User: The target is a PemK-like, MazF-like toxin of a type II toxin-antitoxin system from Mucilaginibacter.

Target sequence: MSFKEGHIVALNFEMPNDGSYLEHPAVIISCDEVYSKDKCYVCVMISGTEQTDRFSFKLDSTMYEKPHIGKKSQVRCHLILYVLEKYILDLQPFNKLTPQAMERLIAHINDATFDAA

Starting minibinder: DKELRDRLFRAAKVQFNFNGLEGVSDESIEKYVEAVMTAPEITLDLVREIVKDEDLTEEQIQVILQMAKDMKEGYVKATQ

Here is the predicted structure of the unmutated complex.
């Protein structure tokens, strides 16, 4: 089953310096055509760290489709990755951002990461 | 099989951490994955048994219950 825009998944990511793998949560931001074209997704990393900067998009409980009780998380809007389907660890997503949260996230990526504002 | 169990374990570790459950032992997460793969139904009683040695709130137990049901749904679809 493919994943869709807004889905939150666990990624197996190879670290460039030592070849180790690091598992991270991430939100899928790409449309279905990206998957149809190359069986991959464009994702943005989620972090549980507290420090924020201009690239932070803070997540709160209202932004999730399913309940979330963990510490506040942020999307690191500059940490945009293409990932092959095989690096997605989940057999189905474990949460999803609401359409309203996704609209705000995409706007923040545009404004912060690409200086469009 | 062993490869799929390992994959689900790694996914579960991310999911537990994401939901503020990083203190749950690897042993409990292994039991969680085993239940996803083998139990006919994920029930509240099963989840309480899986995490019986953990210091968890009722809210946290309900989150684990829903996480396990979701992972089982994906597992059943992937293996039918």
């Amino acid at each position: 089953m493919s994943f869709k825009e807004g889905h939150i998944v666990a990624l197996n990511f190879e670290m460039p310096n030592d070849g180790s793998y690091l598992e991270h949560p991430a939100v899928i931001i790409s449309c279905d055509e990206v998957y149809s074209k190359d069986k991959c997704y464009v994702c943005v990393m989620i972090s549980g760290t507290e420090q924020t900067d201009r690239f932070s998009f803070k997540l709160d409980s209202t932004m999730y489709e399913k309940p979330h009780i963990g510490k506040k998380s942020q999307v690191r809007c500059h940490l945009i990755l293409y990932v092959l389907e095989k690096y997605i660890l989940d057999l189905q997503p474990f949460n999803k951002l609401t359409p309203q949260a996704m609209e705000r996230l995409i706007a923040h990526i545009n404004d912060a990461t690409f200086d469009a504002a | 099989d062993k490869e799929l169990r390992d994959r689900l374990f790694r996914a579960a570790k991310v999911q537990f951490n994401f939901n503020g459950l990083e203190g749950v032992s690897d042993e409990s997460i292994e039991k969680y994955v085993e239940a996803v793969m083998t139990a006919p139904e994920i029930t509240l009683d099963l989840v309480r048994e899986i995490v019986k040695d953990e210091d968890l709130t009722e809210e946290q137990i309900q989150v684990i219950l829903q996480m396990a049901k979701d992972m089982k749904e994906g597992y059943v679809k992937a293996t039918q």

All structures and binding outcomes here are predicted by a model, not measured.

What do the binder changes A11L, E59M and Y75W do?

Advisor: Binder Ala11 sits against target Leu89 and Asp90, Glu59 meets target Ile69, and Tyr75 grazes target Leu91. This mutant is computed to be strongly unfavorable. The replacements keep those contacts, but binder Leu8 leaves target Leu91 and binder Gln15 loses its hydrogen bond to target Asp90. The larger leucine may wedge helix 1 away.

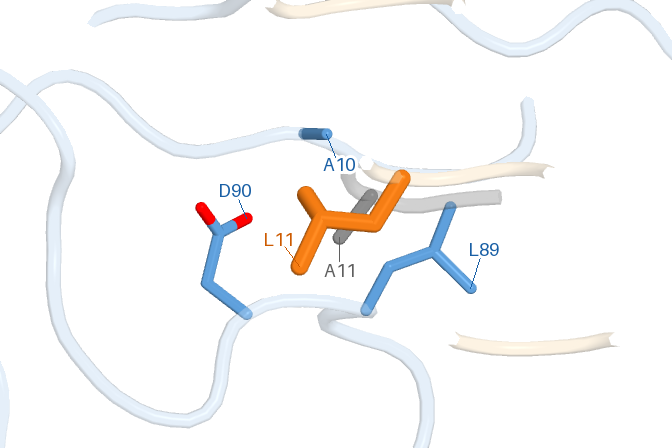
A11L beside target Leu89 and Asp90, with the old side chain gray, the new orange and target residues blue. In every panel, a dashed line is a polar contact in that particular model; the description keeps to bonds found in a majority of the models.

User: What about D6E and G20D? Binder Asp6 has no steady partner, and loop residue Gly20 brushes target Gly70.

Advisor: The pair is predicted to stabilize the complex and becomes the working design. Asp20 rests on target Gly70 and hydrogen-bonds to the Lys71 backbone, while binder Asn19 engages target His68 and Ile69. Glu6 finds no partner, so the loop change is the likelier cause, though it is not isolated.

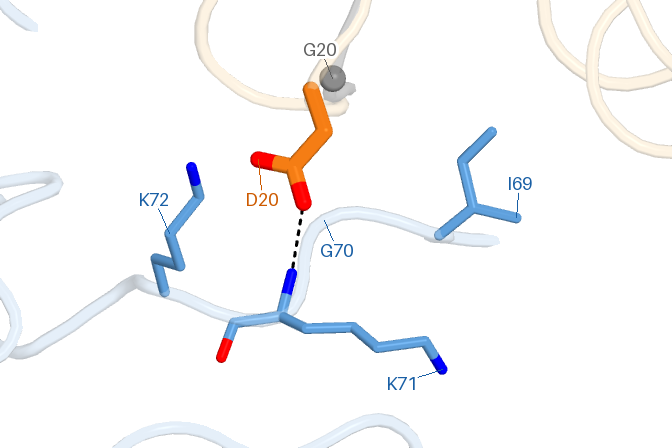
G20D beside target Gly70 and Lys71.

User: And R7E with R10S? In helix 1, Arg7 hydrogen-bonds to the target backbone at Ile88 and Leu89, and Arg10 forms a salt bridge with target Glu23.

Advisor: By the model, this mutant is far less likely to bind. Both replacements only skim the target, probably lacking arginine's reach and positive charge.

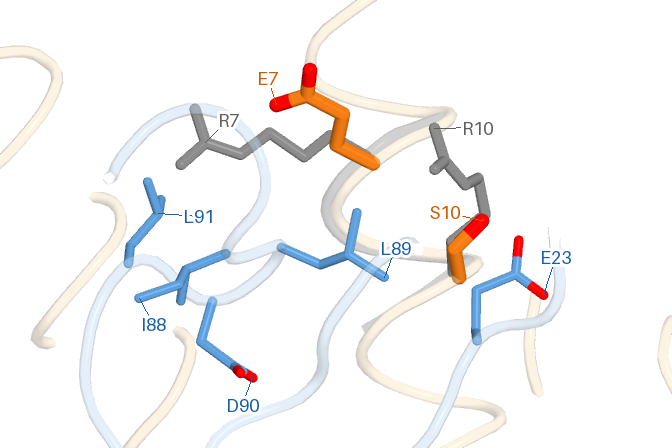
R7E and R10S near target Glu23, Ile88 and Leu89.

User: Q66Y and G74W, in helix 4? Gln66 has no lasting contact, and Gly74 grazes target Leu91 and Gln92.

Advisor: They are computed to be unfavorable. Tyr66 reaches target Lys66 and Pro67, and Trp74 lies against target Gln92, which binder Glu73 releases. The added bulk may fit this edge poorly.

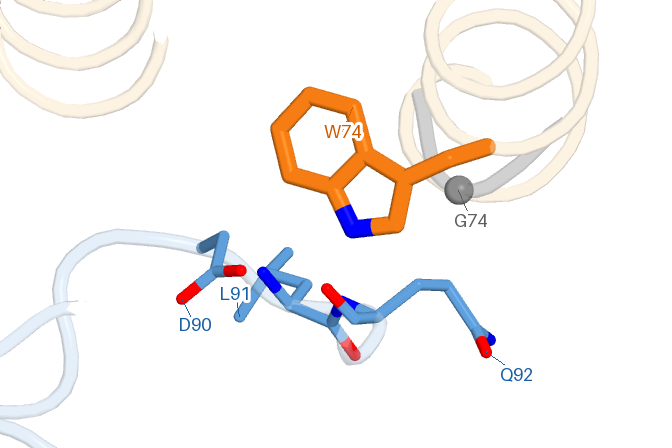
G74W beside target Leu91 and Gln92.

User: What if G74S accompanies V14Y? Binder Val14 nestles among target Ala10, Glu23, His24 and Pro25.

Advisor: That is predicted to destabilize the complex greatly. The model cannot place the binder reliably, so new contacts are unknown. Tyrosine may be too large for valine's niche.

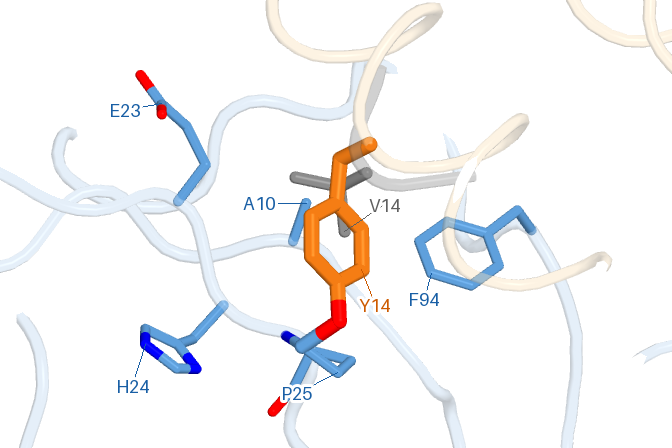
V14Y with target Ala10, Glu23, His24 and Pro25.

User: How about R10V, E73K and K77R? Arg10 pairs with target Glu23, while Glu73 hydrogen-bonds to target Gln92, which Lys77 brushes.

Advisor: The model makes binding less likely. Arg77 gains hydrogen bonds to target Gln92 and the Leu91 backbone, but Lys73 disengages and Val10 merely leans on target Glu23. Losing the salt bridge plausibly outweighs the gains.

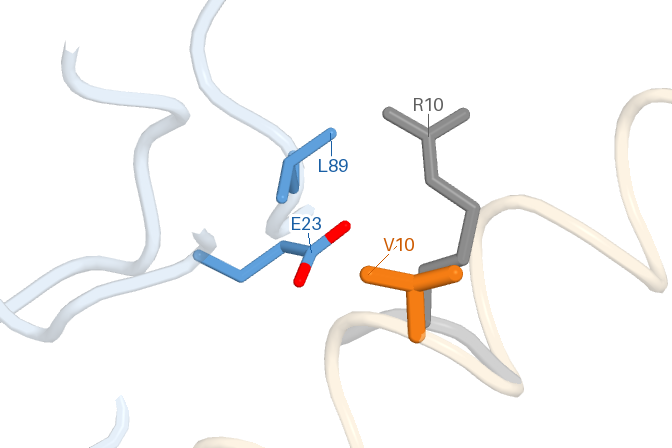
R10V near target Glu23 and Leu89.

User: Q15E and E73D? Gln15 hydrogen-bonds to target Asp90 and touches Phe94, and Glu73 bonds to target Gln92.

Advisor: These are computed to be about neutral, so the working design stays. Glu15 still touches target Phe94 despite the like charge of Asp90 nearby, and Asp73 hardly reaches target Gln92. Neither original hydrogen bond seems essential.

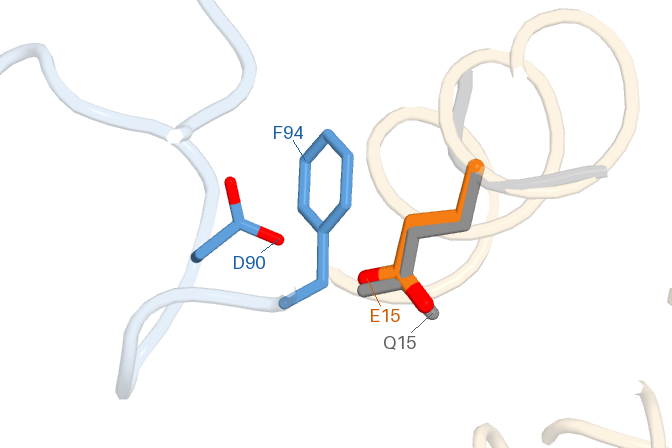
Q15E beside target Asp90 and Phe94.

User: What of E73M and K77P, at the binder positions that respectively bond to and brush target Gln92?

Advisor: A large destabilization of the complex is predicted. Met73 grazes target Gln92, Pro77 has no steady partner, and binder Leu8 and Ala78 both leave target Leu91. Proline probably distorts the end of helix 4.

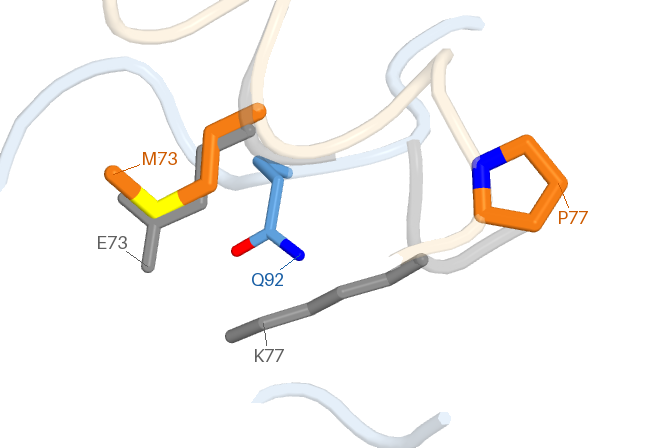
E73M and K77P near target Gln92.

User: R7V, A11R and Q15N? Arg7 holds the target backbone, Ala11 touches target Leu89, and Gln15 bonds to target Asp90.

Advisor: This mutant is less likely to bind, by the model. Arg11 forms a salt bridge with target Asp90, but Val7 and Asn15 lose their predecessors' hydrogen bonds. Valine's inability to grip the backbone may be the main cost.

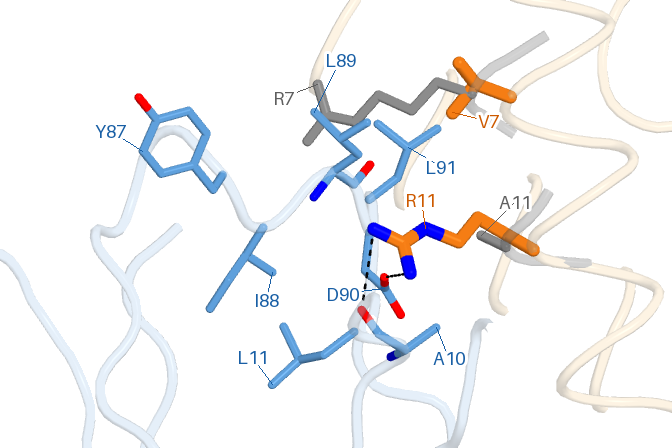
A11R and R7V near target Ile88, Leu89 and Asp90.

User: And D20N with Y75H? Asp20 contacts target Gly70 and Lys71, and Tyr75 skims target Leu91.

Advisor: The combination is computed to be unfavorable. His75 remains peripheral, Asn20 loses the backbone bond, and binder Asn19 releases target His68 and Ile69. A carboxylate may anchor this loop better than an amide.

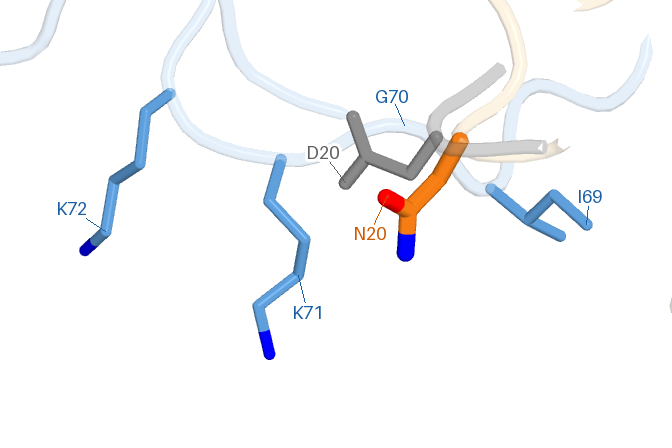
D20N beside target Ile69, Gly70 and Lys71.

User: R7H, V14A and E73D? Arg7 bonds to target Ile88 and Leu89, Val14 fills the niche by target Pro25, and Glu73 bonds to target Gln92.

Advisor: Binding becomes much less likely, by the model. Asp73 keeps its bond, but His7 loses the one to target Ile88, and Ala14 scarcely reaches the niche. Weaker anchoring and an underfilled space probably combine.

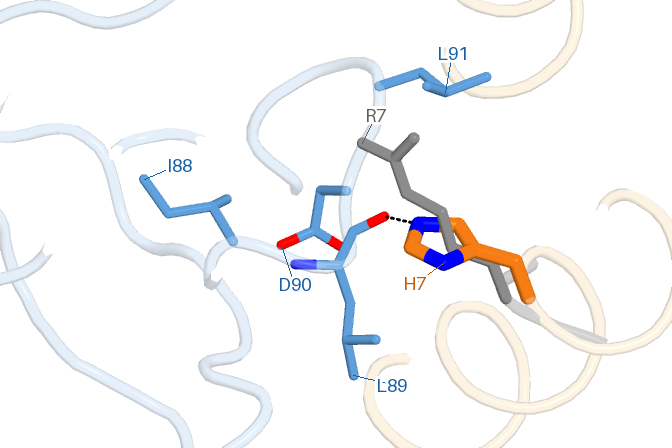
R7H near target Ile88 and Leu89.

User: What about R7Q at that backbone site, with N19D and D70Q? Asn19 bonds to target His68 and Ile69, and Asp70 pairs with target Lys66.

Advisor: They are predicted to destabilize the complex. Gln7 holds target Leu89 but loses Ile88, and Asp19 holds target His68 but loses Ile69. Gln70 trades its salt bridge for hydrogen bonds to target Lys66 and the Pro93 backbone. Any of these losses could contribute.

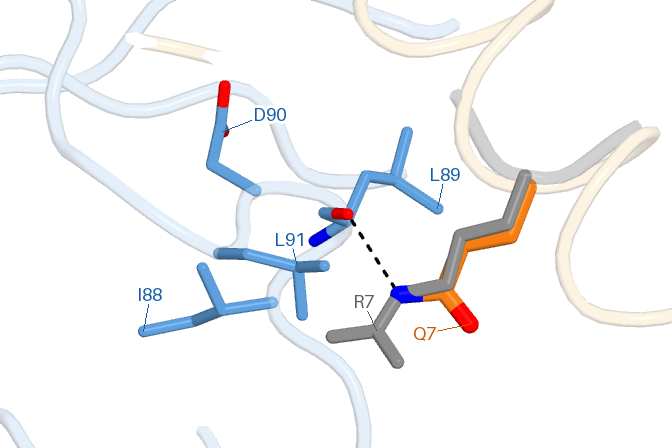
R7Q near target Ile88 and Leu89.

User: F18M, V63I and A78Y? Phe18 sits among target Ile8, Pro25, Ile46, Tyr64, His68 and Phe94. Val63 touches target Ile69, and Ala78 target Leu91.

Advisor: This mutant is computed to be favorable and becomes the working design. Met18 occupies the same pocket, minus target Tyr64, and its backbone bonds to target His68. Ile63 adds target Pro67, while Tyr78 and binder Leu4 meet target Leu91. Broader hydrophobic contact may explain the shared gain.

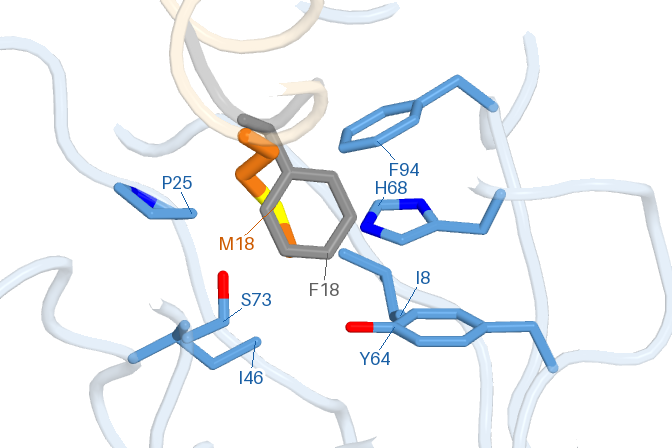
F18M among target Ile8, Pro25, His68 and Phe94.

User: Q15N and D20G? Gln15 bonds to target Asp90, and Asp20 lies along target Gly70 to Lys72.

Advisor: The model rates this mutant less likely to bind. Both positions lose their hydrogen bonds, and binder Met18 loses packing against target Ile8 and His68. This again suggests that aspartate steadies the loop.

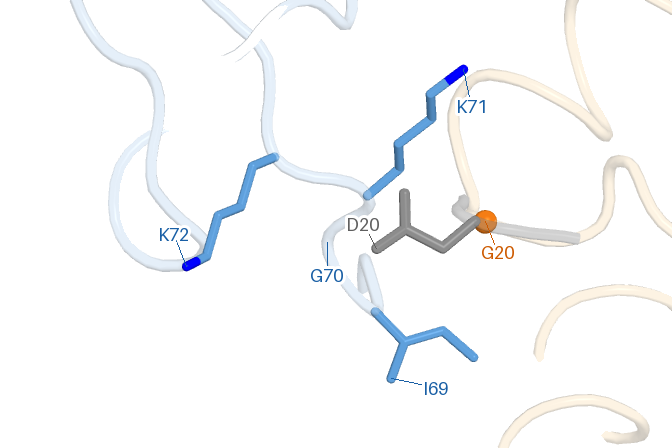
D20G beside target Gly70, Lys71 and Lys72.

User: R7Y, R10Y and I63H? Arg7 grips the target backbone, Arg10 engages target Asn12 and Glu23, and Ile63 covers target Pro67 and Ile69.

Advisor: These changes are computed to be unfavorable. Tyr7, Tyr10 and His63 only rest against target Leu89, Glu23 and Ile69, respectively. The rings apparently cannot replace the arginines' polar interactions.

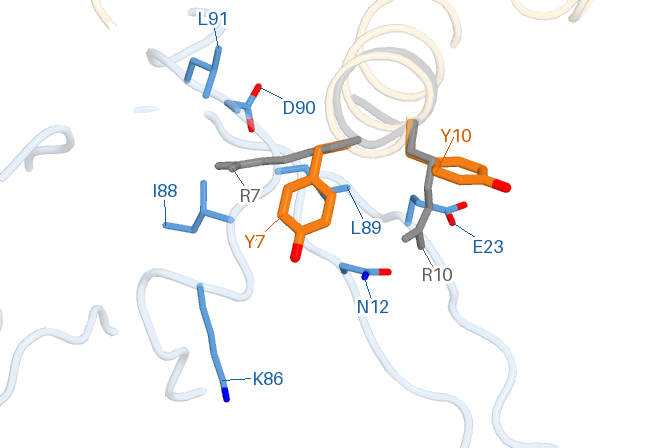
R10Y and R7Y near target Asn12, Glu23 and Leu89.

User: M18F, N19E and I63F? Met18 fills the hydrophobic pocket, Asn19 bonds to target His68, Ile69 and Gly70, and Ile63 touches target Pro67 and Ile69.

Advisor: Together they are predicted to stabilize the complex, giving a new working design. Phe18 regains target Tyr64 but loses Ile46 and Phe94, Glu19 preserves asparagine's bonds, and Phe63 adds target His68. Binder Arg7 also bonds to the target Asp90 backbone. Fuller coverage of the target loop may help, but no change is isolated.

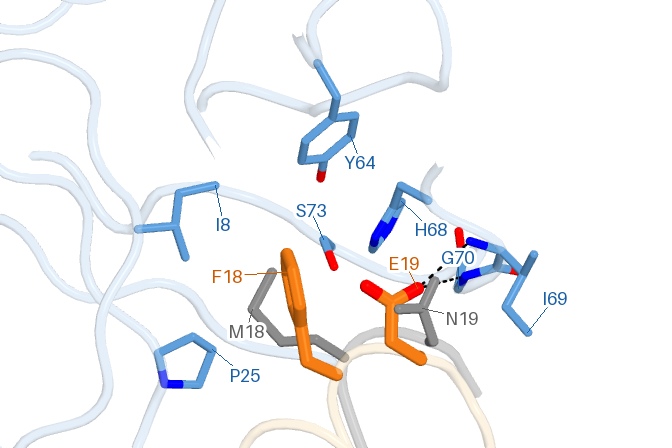
M18F and N19E near target Tyr64, His68 and Ile69.

User: Which design is best overall, and what does this target want?

Advisor: The best carries D6E, N19E, G20D, V63F and A78Y, and by the model is far more likely to bind than the start.

Final sequence: DKELRERLFRAAKVQFNFEDLEGVSDESIEKYVEAVMTAPEITLDLVREIVKDEDLTEEQIQFILQMAKDMKEGYVKYTQ

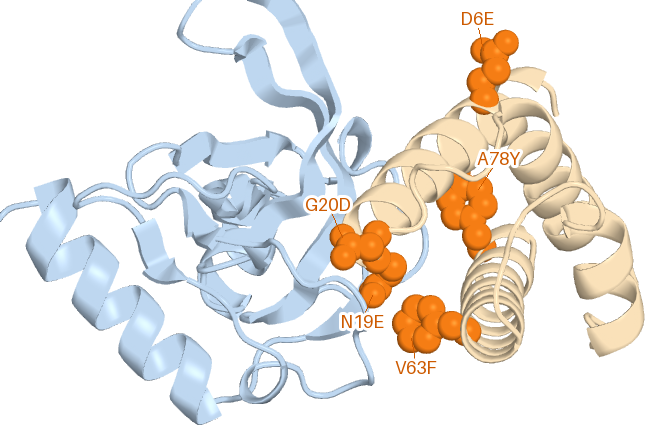
The final complex, with the target pale blue, the binder pale orange and side chains differing from the start as orange spheres.

Along binder helix 1, the predictions favor arginine at 7 for the target's Ile88 to Asp90 backbone, arginine at 10 for target Glu23, small alanine at 11, compact valine at 14, and phenylalanine or methionine at 18 for the hydrophobic pocket. Against the target's Lys66 to Lys71 loop, they favor binder Glu19 or Asn19 and Asp20 for hydrogen bonds, a large hydrophobic residue at 63, and Asp70 for a salt bridge. Binder Leu8, Tyr75 and Tyr78 cover target Leu91.

They disfavor replacing either arginine or Asp20, enlarging position 11, resizing position 14, and putting proline in helix 4. Every mutant combines changes, so these preferences for single positions remain inferences.